# Mutating an antibody Fv against a MarR family transcriptional regulator

The starting design was an antibody Fv set against a largely helical patch of a MarR family transcriptional regulator. Its heavy chain (HC) covered the helices, while its light chain (LC) reached a neighboring strand. All structures and binding effects described here were predicted by a model, and none was measured.

Target sequence: MAKLTNYQLNTLRAISEGQVMLRGRFDRYWWESTDTLCSAVARRLKSKGLIKTVYLNPVRDRVELTASGFQTIEGANQ

Starting design: VH: QVQLVQSGAEVKKPGASVKVSCKAFGYTFTSYATHWVRQAPGQGLEWVGWIGRKHRKPRYAQKFQGRVTMTRDTSISTAYMELSRLRSDDTAVYYCARGAKKNLFTMDSWGQGTMVTVSS VL: DIQMTQSPSSVSASVGDRVTIACQASQYINTNVNWYQQRPGKAPQLLIYKASNLQSGVPSRFSGSGSGTDFTLTINSLQPEDFATYYCQQIDLLPLTFGGGTKLEIK

Modelled complex:
Amino acid sequence: MAKLTNYQLNTLRAISEGQVMLRGRFDRYWWESTDTLCSAVARRLKSKGLIKTVYLNPVRDRVELTASGFQTIEGANQ
Amino acid sequence: QVQLVQSGAEVKKPGASVKVSCKAFGYTFTSYATHWVRQAPGQGLEWVGWIGRKHRKPRYAQKFQGRVTMTRDTSISTAYMELSRLRSDDTAVYYCARGAKKNLFTMDSWGQGTMVTVSS
Amino acid sequence: DIQMTQSPSSVSASVGDRVTIACQASQYINTNVNWYQQRPGKAPQLLIYKASNLQSGVPSRFSGSGSGTDFTLTINSLQPEDFATYYCQQIDLLPLTFGGGTKLEIK
């Protein structure tokens, strides 16, 4: 099983520290504060079960860490 | 064996603050997360928040955001929960619990509880 | 937030009976449910984790099942020491949330 890249780990850390990632139509993901797209990393993290989308309104979901997501970033800081 | 020992009962007036301690025994404190859960008299369990095993920012249930602070002192293997601006509906037993190693959200060992009574 | 609805709120049963307690999540949570036992005046204790896994030291008469949104705790051959309140808990996402509890009374 391949380890996460630094970019993937930093993405998880940002979410854990309260930065808001959104998901919208066409499976696009972005950071709310900067409007910066992050769809590729978000899809990979979701496919690994490290993040999950949560209903926010009819046009957007909010992104949250799963238990595995939290364990991944805490394990990496050993 | 694994044990969490909490500070004693507290009686407070509305508007005051309370700080509850939870000392860990029988495990490497910095390798496990700590949760806080409360139970009002005759009521169910309510998650207050948690602090991770590393230098992670604690997370709180929304209803406590702005009134609760969770900290720890790793030199004495002790976690703390401080709740401010107390009101009568904060009267409850407050538990600390250890998050399991394989799943940080699973509370596999609990402290004995600390009764906090808020009354005029 | 994920809401956990537990039923029944109380049940009376005799020693030796089979008892089932149900828990329903407000959204799909896979097998991300724990069950706790709380005896009167005591802290909760973990019984079942991830829907069906028995915690070490817990008697085999306890079992759990379910996935998705519907979960059950089963106690086979009820014993006097099983008089307690039982809580389900979702462990899918923060904030962690508990069911309202089921008080088991022995006839």

Numbering is sequential along each chain. Antibody residues carry HC or LC, and residues without a prefix belong to the target.

HC W50, HC L104, HC F105 and LC L94 gathered around the target's F70. Salt bridges flanked this cluster, joining HC R53 to E74, HC R59 to E64 and LC D92 to K52. Each variant was compared with the reference, the best design so far, beginning with this one.

## Round 1: HC K54R, HC N103G and LC D92S

HC K54 lay against E74 and Q78, HC N103 grazed A67 and Q71, and LC D92 paired with K52. The calculation strongly disfavored the variant and could not place it reliably. Losing the salt bridge or loosening CDR-H3 with glycine may have contributed.

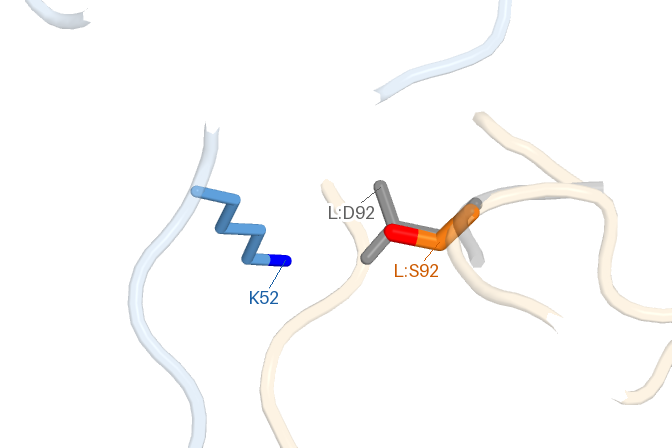
LC D92S near K52, overlaid on the reference pose, with the old side chain gray, the new one orange and target residues blue. In every panel, a dashed line is a polar contact in that particular model; a bond that most other predictions lack is treated as absent in the text.

## Round 2: HC F105Y and LC L93F

HC F105 rested on T66, A67 and F70, and LC L93 on K52. By the model, the variant was far less likely to bind. No dependable pose emerged, perhaps because the added hydroxyl or the bulkier LC side chain crowded the interface.

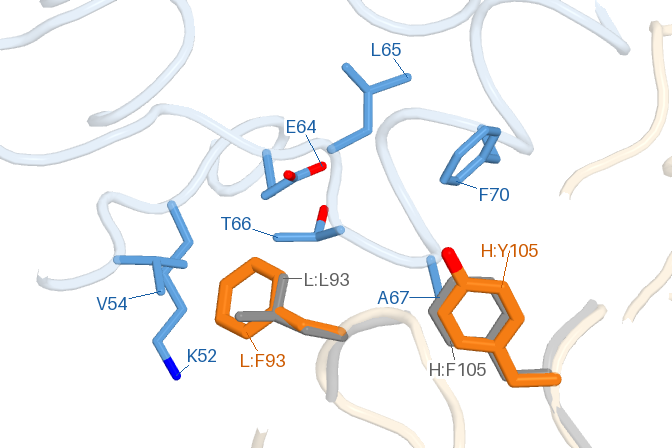
HC F105Y and LC L93F overlaid on the reference pose, near K52, T66, A67 and F70.

## Round 3: HC L104M and LC D92T

HC L104 contacted F70 and Q71, while LC D92 offered K52 an opposite charge. This pair of mutations was heavily disfavored, and its placement was uncertain. Threonine cannot form the salt bridge, though this round alone could not separate the two changes.

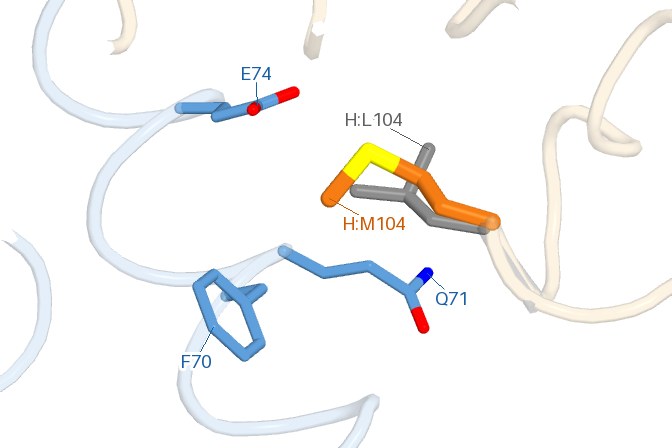
HC L104M overlaid on the reference pose, beside F70, Q71 and E74.

## Round 4: HC W50M, HC N103L and HC L104V

HC W50 and HC L104 both pressed against F70, while HC N103 only brushed A67 and Q71. Binding became much less likely in the model, which found no convincing pose. Smaller side chains may have left F70 poorly covered.

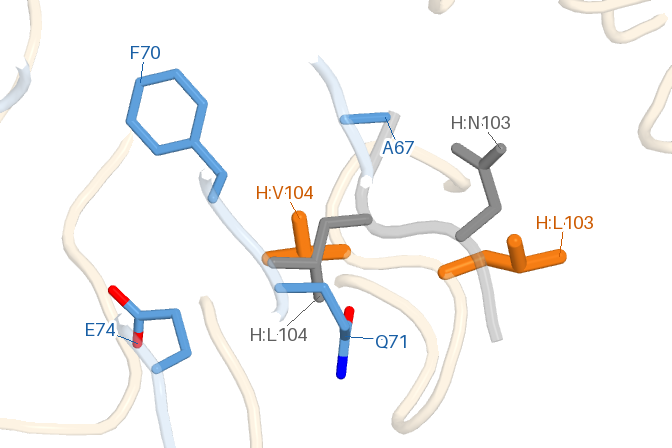
HC L104V and HC N103L with A67, F70, Q71 and E74.

## Round 5: HC W50Y, HC R56D and HC F105E

HC W50 and HC F105 bordered F70, and HC R56 sat near the similarly charged R13. The calculation disfavored the combination by a wide margin, leaving its contacts unresolved. Burying glutamate in a nonpolar patch could have outweighed any relief of repulsion.

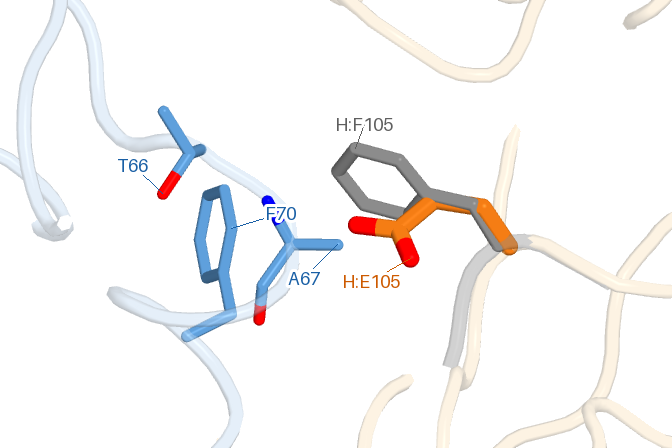
HC F105E overlaid on the reference pose, facing T66, A67 and F70.

## Round 6: HC L104M and LC Y28N

In the starting design, still the reference, HC L104 touched F70 and Q71, and the backbone of LC Y28 hydrogen-bonded to K52. The variant was more likely to bind, by the model, and became the reference.

HC M104 kept leucine's contacts and also reached E74, plausibly through its longer, flexible side chain. LC N28 retained the backbone bond. Either mutation could explain the gain, but methionine's acceptance here pointed to LC D92T as the liability in round 3.

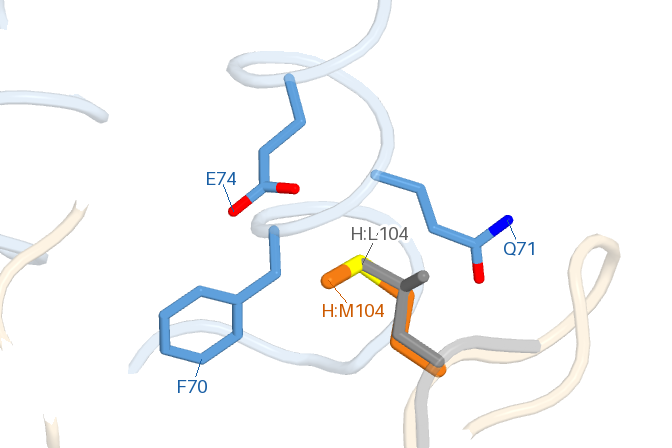
HC L104M with F70, Q71 and E74.

## Round 7: HC M104A and LC D92E

HC M104 spanned F70, Q71 and E74, and LC D92 bridged to K52. The result was strongly disfavored, with no trustworthy pose. Alanine probably sacrificed packing, while glutamate kept the charge but may have positioned it poorly.

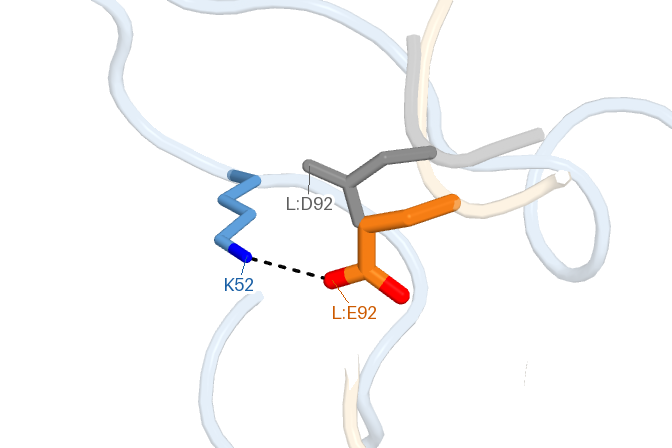
LC D92E beside K52.

## Round 8: HC R56H, HC N103D and LC D92L

In this reference, HC R56 lay near R13, paired with E17, touched I73 and E74, and hydrogen-bonded to the I73 backbone. HC N103 skimmed A67 and Q71, and LC D92 held K52. The model rated the variant far less likely to bind and could not settle its position. Lost charge pairs were a plausible cause.

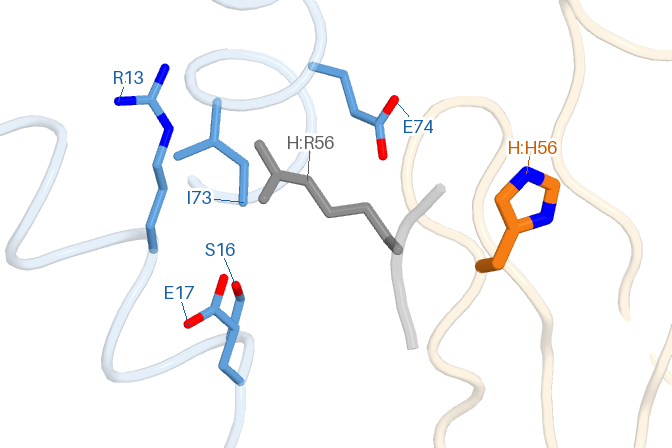
HC R56H among R13, E17, I73 and E74.

## Round 9: HC R53W and LC I29L

HC R53 engaged E74 through packing, a salt bridge and a backbone hydrogen bond, while LC I29 scarcely reached K52. The calculation favored neither design, so the reference stayed.

HC W53 kept the packing and backbone bond, suggesting that this salt bridge was dispensable. LC L29 made no lasting contact, and LC N28 lost its bond to K52.

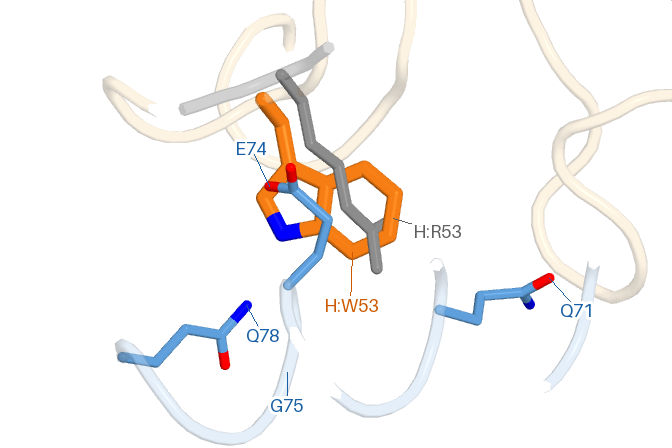
HC R53W with Q71, E74, G75 and Q78.

## Round 10: HC G52D and HC K54S

HC G52 lightly touched E74, and HC K54 leaned on it. Favored by the calculation, this variant became the reference.

HC D52 only grazed F70, as HC S54 did N77. Elsewhere, LC D1 gained a salt bridge to R62, and LC Q27 bonded to the T53 backbone. These gains may have offset HC R59 approaching the positive R62 and the loss of some contacts with E74.

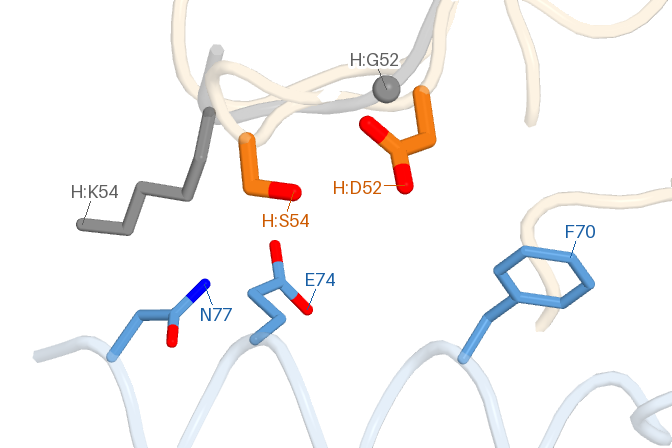
HC K54S and HC G52D near F70, E74 and N77.

## Round 11: HC S54K and HC R56L

HC S54 brushed N77, and HC R56 rested on I73 near R13. The variant was less likely to bind, by the model, and was set aside. HC L56 packed against I73 and E74, but the salt bridges from HC R59 to E64 and LC D1 to R62 disappeared, possibly costing more than the packing returned.

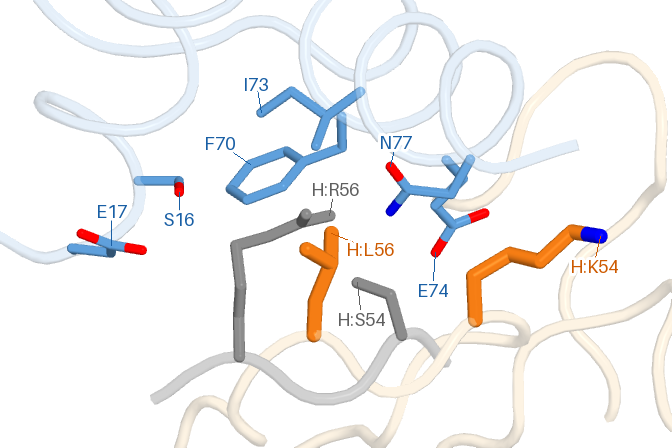
HC R56L and HC S54K with F70, I73, E74 and N77.

## Round 12: HC R53Y and HC R56L

HC R53 formed a salt bridge with E74, while HC R56 contacted I73. The calculation disfavored the pair, and the reference held. HC Y53 lay against E74, and HC L56 met F70 instead of I73. The LC bonds to R62 and T53 were lost, which may explain the decline.

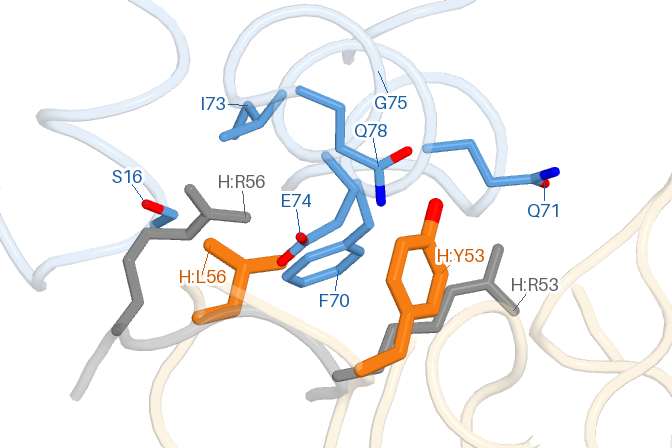
HC R56L and HC R53Y with F70, I73, E74 and Q78.

## Round 13: HC D52G, HC R53Y and HC R56L

HC D52 had marginal contact with F70, HC R53 paired with E74, and HC R56 sat on I73. The model judged this combination more likely to bind, making it the reference.

HC L56 covered F70, I73 and E74, and the backbone from HC Y53 through HC L56 hydrogen-bonded to E74. Only HC position 52 differed from round 12, so glycine made the difference in this setting. It probably let the loop settle around E74, although aspartate had been acceptable alongside the arginines.

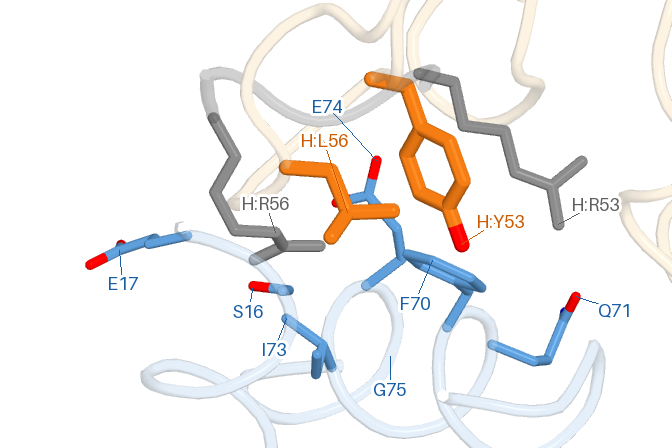
HC R56L and HC R53Y with E17, F70, I73 and E74.

## Round 14: HC K102E and LC L94N

HC K102 just reached Q71, and LC L94 adjoined F70. Binding was about as likely as before in the model, and neither mutation was kept. HC E102 remained peripheral, while LC N94 had no stable target contact, suggesting that this edge of the F70 cluster was tolerant.

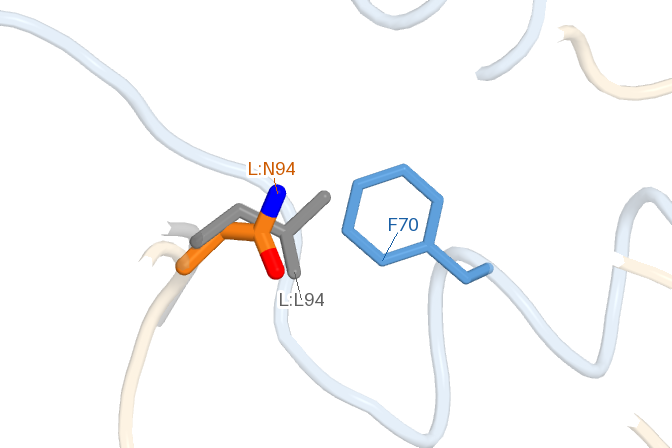
LC L94N beside F70.

## Round 15: HC R59M and LC L93Q

HC R59 paired with E64, and LC L93 lay along K52. The calculation strongly disfavored these mutations, so they were dropped. HC M59 contacted F70, and LC Q93 met V54 and E64. The new packing apparently could not replace the salt bridge and the contact with K52.

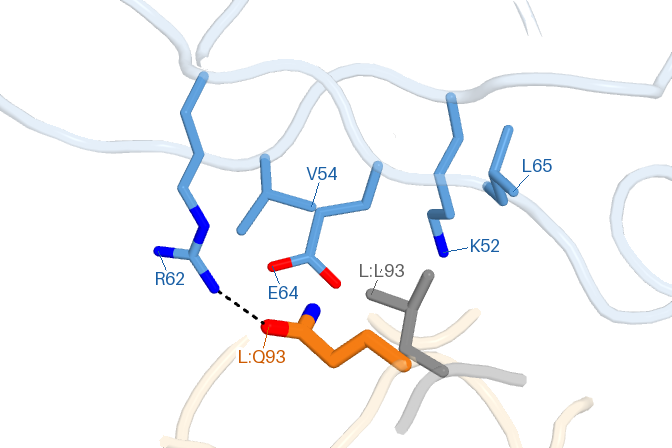
LC L93Q among K52, V54, R62 and E64.

## Round 16: HC H55N and HC L56R

HC H55 and HC L56 both touched I73 and E74 and made backbone bonds to E74, with the leucine also reaching F70. By the model, the variant was less likely to bind than the reference.

HC N55 had no persistent contact. HC R56 gained a salt bridge to E17 but approached R13, and HC R59 lost its bridge to E64. Repulsion and the lost bonds may both have mattered.

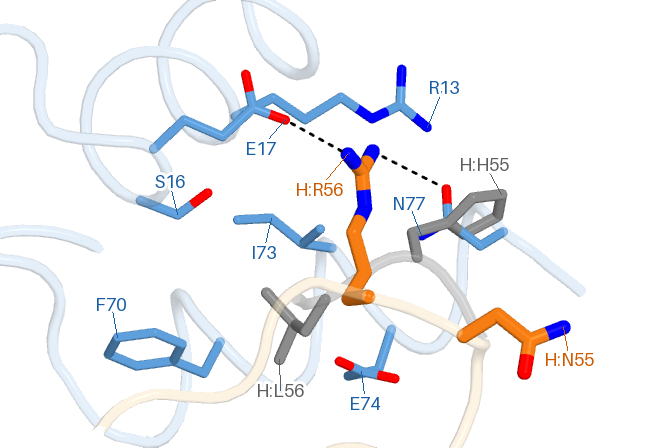
HC L56R and HC H55N with R13, E17, I73 and E74.

## The final design

The best design came from round 13 and was far more likely to bind than the start, by the model. It carried HC R53Y, HC K54S, HC R56L, HC L104M and LC Y28N, and its interface was predicted with moderate confidence.

Final sequence: VH: QVQLVQSGAEVKKPGASVKVSCKAFGYTFTSYATHWVRQAPGQGLEWVGWIGYSHLKPRYAQKFQGRVTMTRDTSISTAYMELSRLRSDDTAVYYCARGAKKNMFTMDSWGQGTMVTVSS VL: DIQMTQSPSSVSASVGDRVTIACQASQNINTNVNWYQQRPGKAPQLLIYKASNLQSGVPSRFSGSGSGTDFTLTINSLQPEDFATYYCQQIDLLPLTFGGGTKLEIK

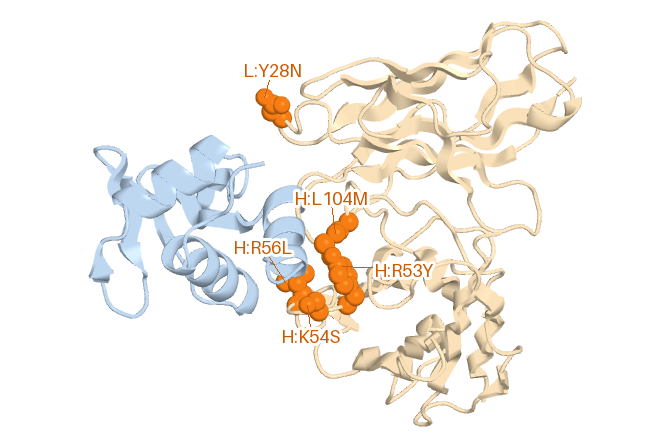
The final complex, with the target pale blue, the antibody pale orange and side chains that differ from the start as orange spheres.

## What this target wants from a binder

The predictions favored large nonpolar side chains around F70, supplied by HC W50, HC L56, HC M104 and HC F105. At E74, they favored hydrogen bonds from the CDR-H2 backbone, in a loop combining HC G52, an aromatic HC Y53, a small HC S54 and HC H55. On the strands, they favored complementary charges: HC R59 against E64, and LC D92 against K52 with the nonpolar LC L93 alongside.

Because mutations came in groups, most cautions apply to combinations. The calculation disfavored variants that shrank HC W50 or HC M104, made HC F105 more polar, or replaced LC D92, LC L93 or HC R59. Its clearest warning concerned context: HC Y53 and HC L56 were favored with glycine at HC position 52 and disfavored with aspartate there.